The target is pyridoxamine 5'-phosphate oxidase from Rhodococcus. Its site spans a short helix, neighbouring strands and adjoining loops.

Target sequence: MRDNPNTDDPVVPLDEDQCWDLLATGKVGRLVTVVGGRPEIYPVNYVTDDRTVYFRSGEGSKLSELAVHPQVAFEVDEIREDSAWSVVLHGHARILRSFDDAARIDALGLSPWVPTPKYDYVALTATDLTGMQLTLVKR

Starting minibinder, 93 residues: SELERRKRELEARLAKLAEKVGKLSEEKRRIEDKVMRQVRKSDDPDEIFRRLAGLEVKAGPIDDKMSPLYDEAMEITEQIVEVIERLNEERRR

Structure prediction before any mutation:
């Protein structure tokens, strides 16, 4: 009788800490929004800090819809020669309006030369994260 | 739990605001579509200008109604996020 778990599974779920560690290494993710039952997907440059995802957006009209539809999904992945990972975050988007928030987020590594002020800054607070690591075998 | 009930109550309030905004947005879009159809058919610059100016007159009051709903929605979202962060803290303990 086998008591030990099988560890050669090519698909390994990641815990929350591992998900945040991987998110911190990425630069671009996919934001999914839903307005009127219609999903939209667009890439965003992001940074992470204290288990929060931050990004800027120049899409002012779409950001107004986030005010009333803040539930979003956010995904990042990376495919390497021998492995891959993906992380999906479900959470709520907050539109940040203070100058102090904007300056702090820019200091985290978003571009400092973006002309003010046609960007809105967004914070994503996670309800849950799911992540997987894939072992890509030879052949 | 009390936090999960609070979150559902806040989400229900937000859903009602989203419904109100959706109806106003639909009304505004119908006005915009009507005006733009007439603009596209016209070769007269004075008519085009008049129709676009009329669009602003018709759409402005709708925007005025939507603005406080967006503000209230953002306030509710701040409260939802606070609850989510408390729930996350409980889960990690």
């Amino acid at each position: 009788m086998r008591d030990n778990p099988n560890t050669d599974d090519p698909v390994v779920p990641l815990d929350e800490d591992q998900c945040w560690d991987l998110l911190a290494t990425g630069k671009v993710g996919r934001l999914v929004t839903v307005v009127g039952g219609r999903p939209e997907i667009y890439p965003v440059n992001y940074v992470t800090d204290d288990r929060t995802v931050y990004f800027r957006s120049g899409e002012g009209s779409k950001l107004s819809e986030l005010a009333v539809h803040p539930q979003v999904a956010f995904e990042v992945d990376e495919i390497r020669e021998d492995s891959a990972w993906s992380v999906v975050l479900h959470g709520h988007a907050r539109i940040l309006r203070s100058f102090d928030d904007a300056a702090r987020i820019d200091a985290l590594g978003l571009s400092p030369w973006v002309p003010t002020p046609k960007y809105d800054y967004v914070a994503l607070t996670a309800t849950d994260l799911t992540g997987m690591q894939l072992t890509l075998v030879k052949r | 739990s009390e936090l999960e009930r609070r979150k559902r109550e806040l989400e229900a309030r937000l859903a009602k605001l989203a419904e109100k905004v959706g109806k106003l947005s639909e009304e505004k879009r119908r006005i915009e579509d009507k005006v733009m159809r007439q603009v596209r058919k016209s070769d007269d610059p004075d008519e085009i200008f008049r129709r676009l100016a009329g669009l602003e007159v018709k759409a402005g009051p709708i925007d005025d109604k939507m603005s406080p709903l967006y503000d209230e929605a953002m306030e509710i979202t701040e409260q939802i996020v606070e609850v989510i962060e408390r729930l996350n803290e409980e889960r990690r303990r």

Both binder helices rest against target Val68, and the second continues across the strands to target Glu16. All structures and binding outcomes here come from computation, not measurement. Each mutant is compared with the template, the best design so far.

## Mutant 1

Y70L/T77N edits helix 2, where Tyr70 touches target Ser64 and Val68, and Thr77 touches target Pro70. The binder is predicted to grip more tightly and becomes the template. Leu70 keeps only the Ser64 contact, while Asn77 adds hydrogen bonds to the target's Ala67 backbone and His92. Its amide, both donor and acceptor, may suit this spot, though neither edit is isolated.

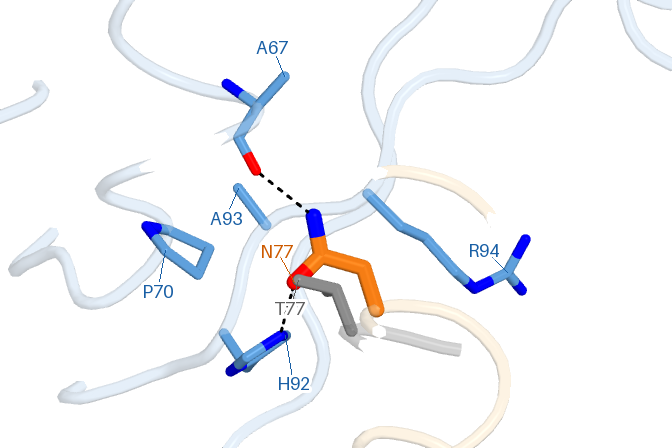
T77N near Ala67, Pro70 and His92, with the old side chain gray, the new orange and target residues blue. Only one of the repeated predictions is pictured each time, with dashes for its possible hydrogen bonds; only those that persist from model to model count as bonds in the text.

## Mutant 2

L14F/E78Q replaces a helix 1 leucine against target Val68 and Pro70, and a helix 2 glutamate paired with target Arg94. Predicted binding suffers badly. Phe14 keeps the leucine's partners, but the salt bridge disappears, as does binder Asn77's bond to target Ala67. The larger ring may shift the helices.

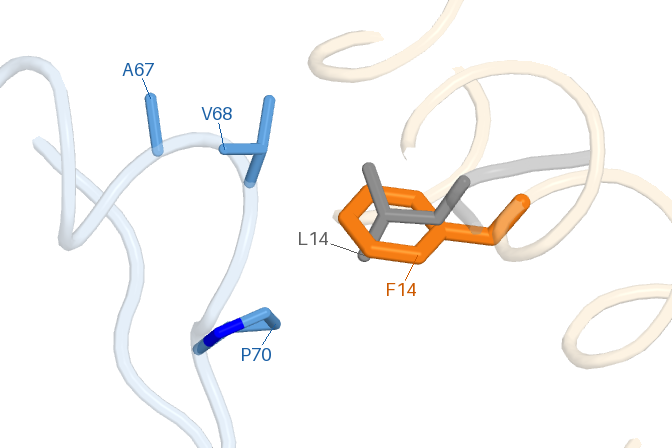
L14F beside target Ala67, Val68 and Pro70.

## Mutant 3

E11H/K23P edits helix 1, where Glu11 hydrogen-bonds to target Gln71 and Lys23 has no lasting contact. The mutant ranks above the template in predicted binding and replaces it. His11 lies against Gln71, and binder Ser25 gains a hydrogen bond to target Glu65. Proline, though outside the interface, might bend the helix favorably.

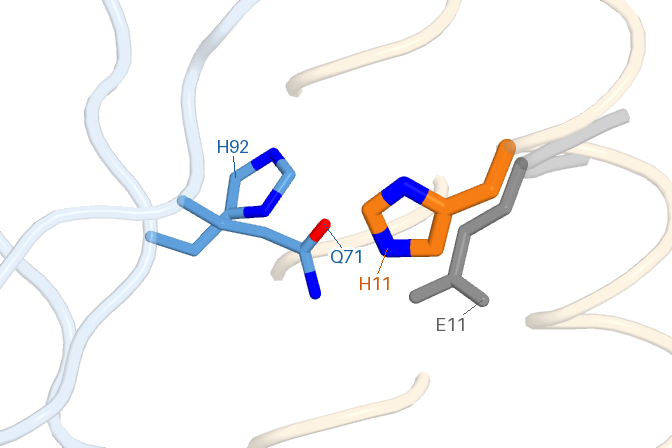
E11H beside target Gln71 and His92.

## Mutant 4

D46E/R86A changes two helix 2 residues without stable target partners. The model suggests essentially no effect on binding, and the template stays. Neither replacement engages the target, which probably explains the tolerance.

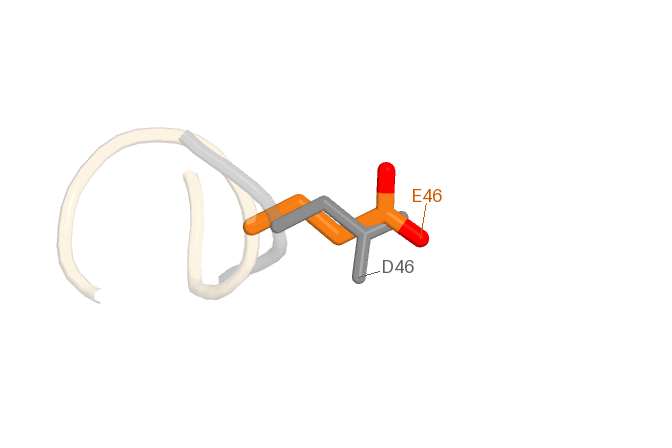
D46E, with no target residue nearby.

## Mutant 5

L14Y/A73G/R91Q alters residues contacting target Pro70, Ala67 and Glu16, respectively. The target is expected to be bound far worse. Tyr14 hydrogen-bonds to target His92, but binder Asn77 loses target Ala67 and Pro70, and the Arg91 salt bridge goes. Crowding by tyrosine, a helix loosened by glycine and the missing charge could each contribute.

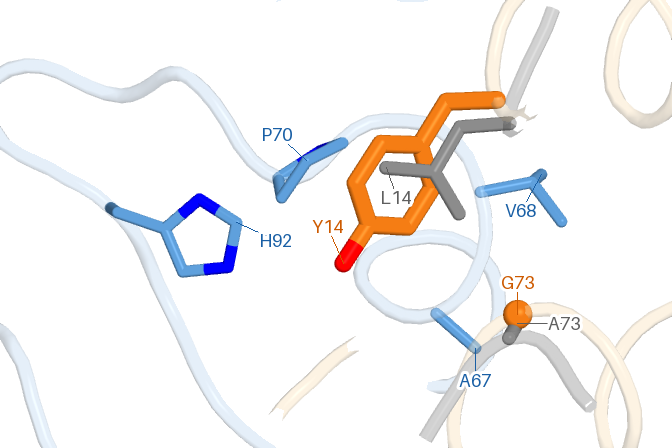
L14Y/A73G near target Ala67, Val68, Pro70 and His92.

## Mutant 6

S25V/A73K replaces the serine bonded to target Glu65 and the alanine against target Ala67. The predicted grip is greatly loosened, and no reliable bound arrangement emerges. Valine's side chain cannot hydrogen-bond, and lysine may be too long for the alanine's space.

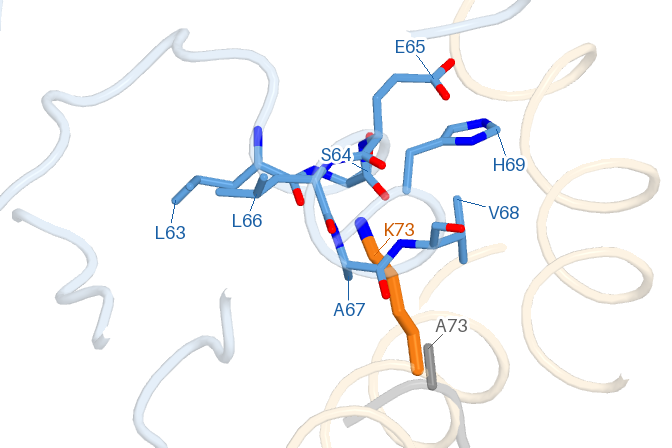
A73K overlaid on the template's pose, beside target Ser64, Ala67 and Val68.

## Mutant 7

L17F/R92G changes Leu17, which grazes target Val68, and Arg92, which pairs with target Glu16. The binder is predicted to hold more loosely. Phe17 remains peripheral. Binder Arg93 takes up Glu16, but positions 91 and 92 both lose it, plausibly a net electrostatic cost.

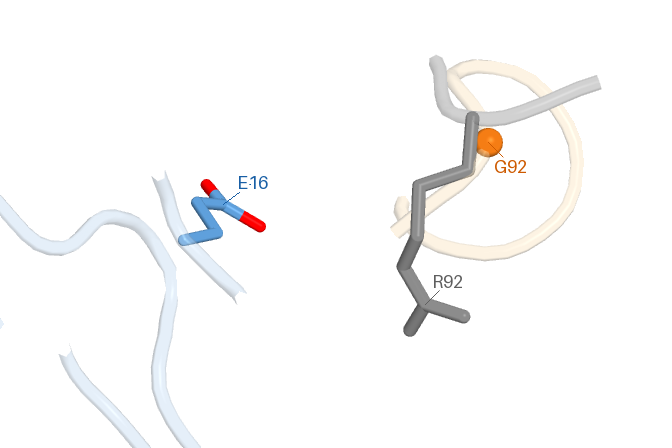
R92G near target Glu16.

## Mutant 8

L14Y/L17V replaces helix 1 leucines that touch target Pro70 and skim target Val68, respectively. The pair appears very harmful to modelled binding. Tyr14 bonds to the target's Ala67 backbone and Val17 falls out of reach, while binder His11 and Ser25 lose target Gln71 and Glu65. An aromatic ring at 14 again seems to displace other contacts.

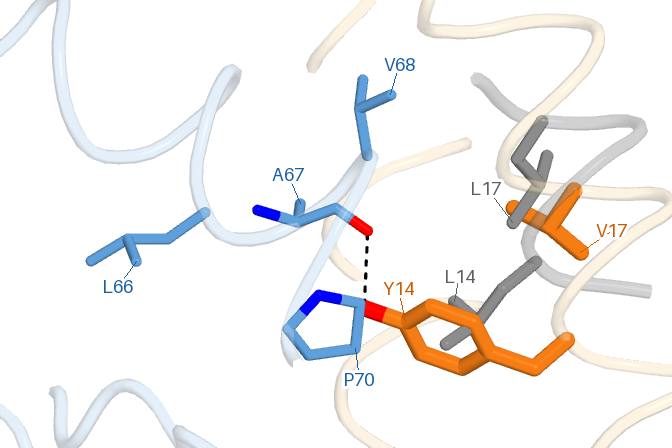
L14Y/L17V near target Ala67, Val68 and Pro70.

## Mutant 9

A18S/M66F changes Ala18, against target Val68, and Met66, at the fringe of target Ser64. The mutant likely ranks far below the template in computed binding. Ser18 retains Val68 and Phe66 meets Ser64 more fully, so the contacts do not explain the drop.

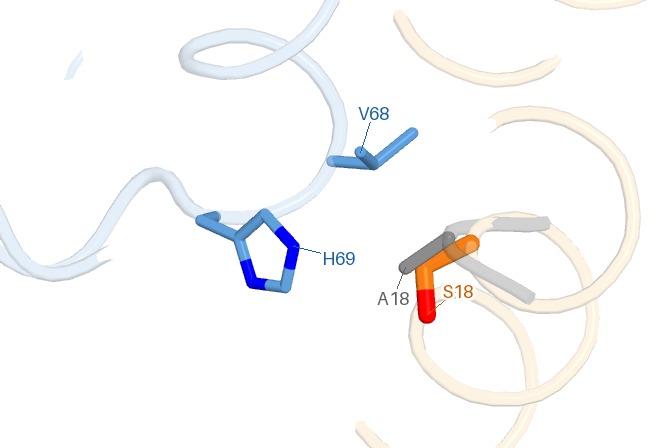
A18S beside target Val68 and His69.

## Mutant 10

N77A/R91K replaces the asparagine bonded to target Ala67 and His92, and an arginine paired with target Glu16. The model indicates sharply diminished binding and cannot place the binder with confidence. Because lysine preserves the charge, the missing amide is the likelier cause.

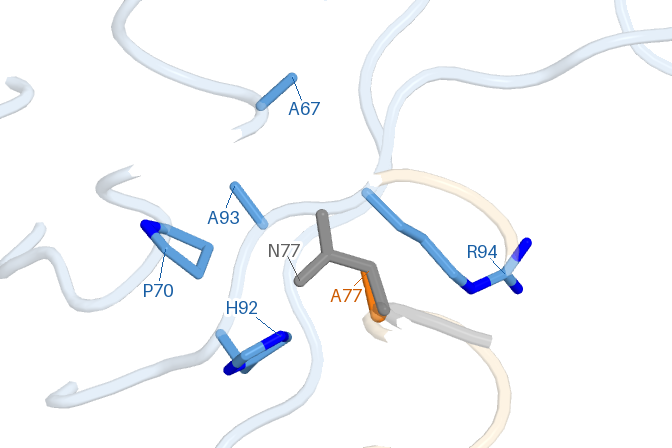
N77A overlaid on the template's pose, near target Ala67, Pro70 and His92.

## Mutant 11

V21Y/N77Q/I80L alters Val21 on target Val68, Asn77 among target Ala67, Pro70 and His92, and Ile80 on target His92. The target is predicted to be held much less well. Tyr21 extends to target Glu65, and Gln77 bonds to the target backbone at Leu66, Ala67 and Ile95, but neither Gln77 nor Leu80 retains His92. Extra hydrogen bonds apparently cannot offset a changed fit.

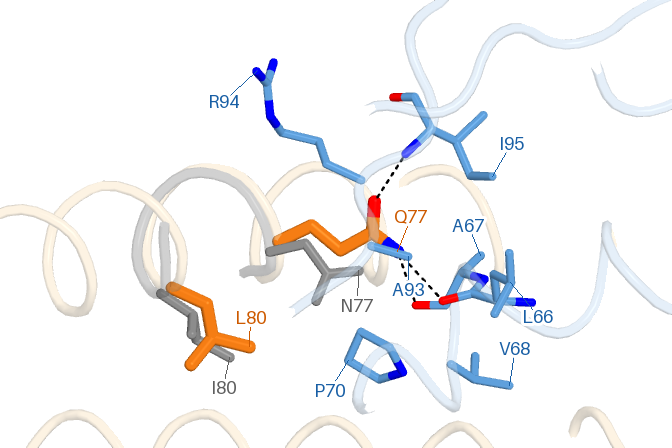
N77Q/I80L near target Leu66, Ala67, Pro70 and Ile95.

## Mutant 12

K28E/R30K/F49E changes two helix 1 residues and one in helix 2, none steadily touching the target. The predicted grip is tightened, and this becomes the template. Glu28 meets target Gly60, binder Glu32 hydrogen-bonds to target Ser61, and binder Met66 settles against target Ser64. Closer engagement of the loop may explain the gain, which cannot be assigned to one edit.

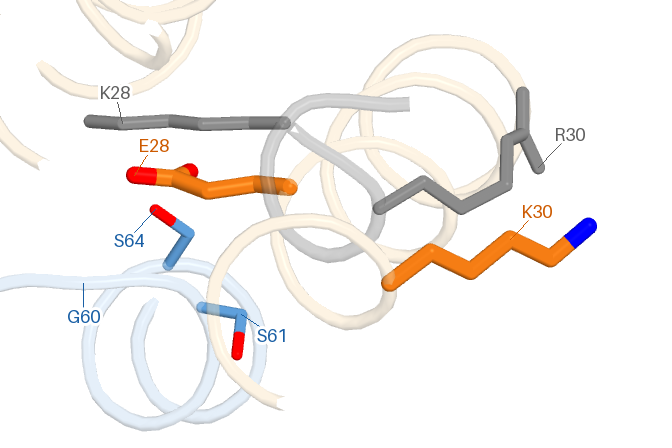
K28E/R30K near target Gly60, Ser61 and Ser64.

## Mutant 13

S67A/M74I edits helix 2, where Ser67 lacks a partner and Met74 lies on target Ile95 and Arg97. The binder is expected to grip about as tightly, so the template stays. Ile74 keeps both contacts, and binder Asp71 pairs with Arg97. Another hydrophobic side chain seems sufficient here.

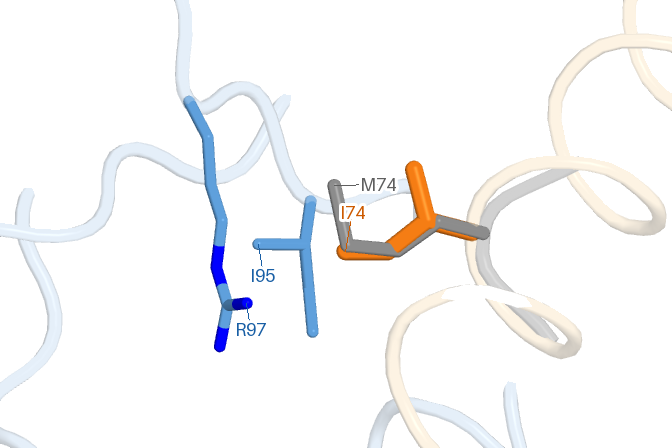
M74I beside target Ile95 and Arg97.

## Mutant 14

M74Q/I84G replaces the same methionine and an isoleucine touching target His92 and Thr127. Predicted binding falls steeply. Gln74 keeps the methionine's partners and bonds to the target's Ile95 backbone, but Gly84 contacts nothing. Lost nonpolar packing and a more flexible helix are plausible causes.

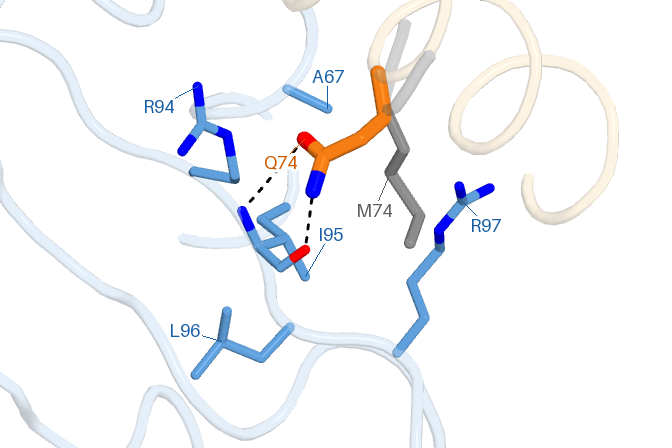
M74Q beside target Arg94, Ile95 and Arg97.

## Mutant 15

L17F/R92K revisits Leu17, at the edge of target Val68, and Arg92, paired with target Glu16. Computed binding ranks below the template's. Lys92 loses the salt bridge yet stays near the like charge of target Arg51. That may explain the decline, although Phe17, shared with mutant 7, could also be responsible.

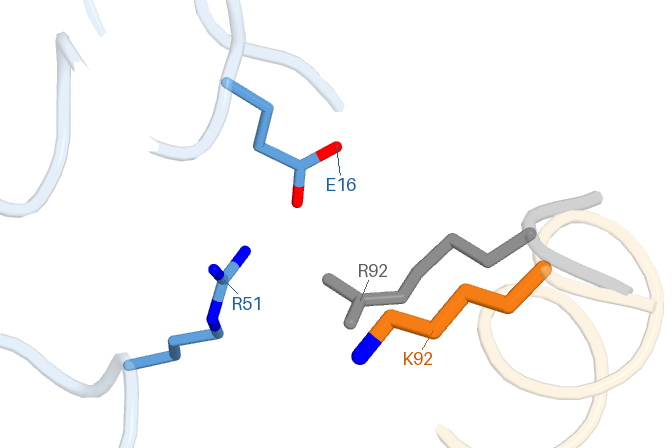
R92K near target Glu16 and Arg51.

## Mutant 16

M66K/N88V changes Met66, against target Ser64, and Asn88, bonded to the target's Ala126 backbone. According to the model, binding is greatly diminished. Lys66 hydrogen-bonds to Ser64, but Val88 cannot replace the amide's bond, and binder Val21 and Ser25 lose contacts. Both ends of the interface may be disturbed.

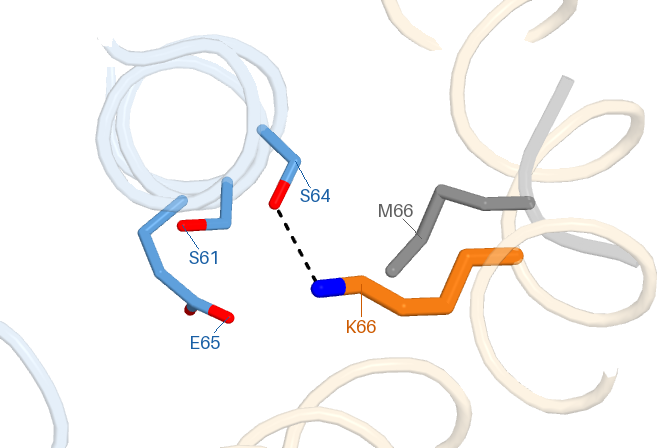
M66K near target Ser61, Ser64 and Glu65.

## Mutant 17

E28M/E78A replaces the glutamates touching target Gly60 and pairing with target Arg94. The target is predicted to be bound about as well, and the template stays. Met28 rests on target Ser61, while Ala78 only brushes Arg94. The salt bridge appears dispensable, unless methionine compensates for it.

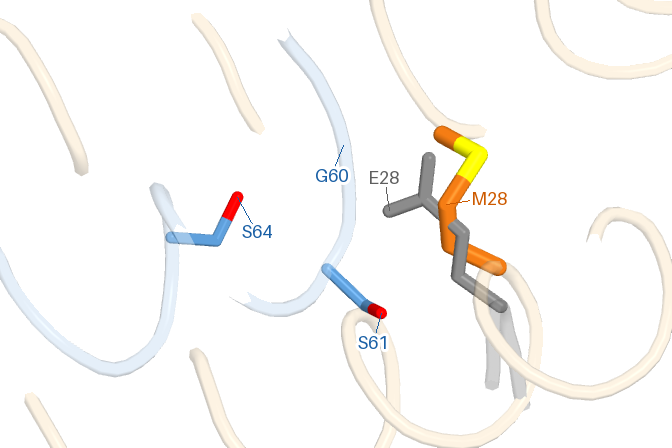
E28M near target Gly60, Ser61 and Ser64.

## The resulting design

Mutant 12 is best overall. It carries E11H/K23P/K28E/R30K/F49E/Y70L/T77N and is predicted to bind far better than the starting design.

Final sequence: SELERRKRELHARLAKLAEKVGPLSEEERKIEDKVMRQVRKSDDPDEIERRLAGLEVKAGPIDDKMSPLLDEAMEINEQIVEVIERLNEERRR

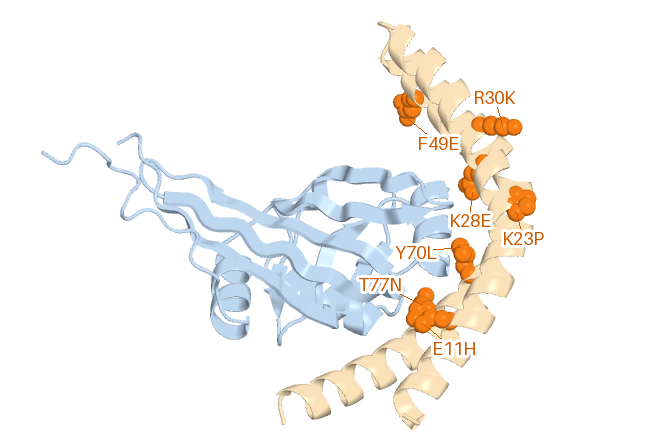
The final complex, with the target pale blue, the binder pale orange and side chains changed from the start as orange spheres.

The predictions favor compact nonpolar side chains at binder positions 14, 18, 21 and 73 around target Ala67, Val68 and Pro70, and hydrophobic ones at 74, 80, 81 and 84 along the target strands. They also favor well-placed polar groups on the binder: Asn77 between target Ala67 and His92, Asn88 at the target's Ala126 backbone, Ser25 and Glu32 toward target Glu65 and Ser61, and arginines at 91 and 92 facing target Glu16.

Because the edits come in groups, these preferences remain inferences. Binder positions 46, 67, 78 and 86 appear tolerant. The predictions argue against aromatic rings at 14, 17 or 21, lysine at 73, glycine at the contact positions of helix 2, and either shortening or lengthening Asn77.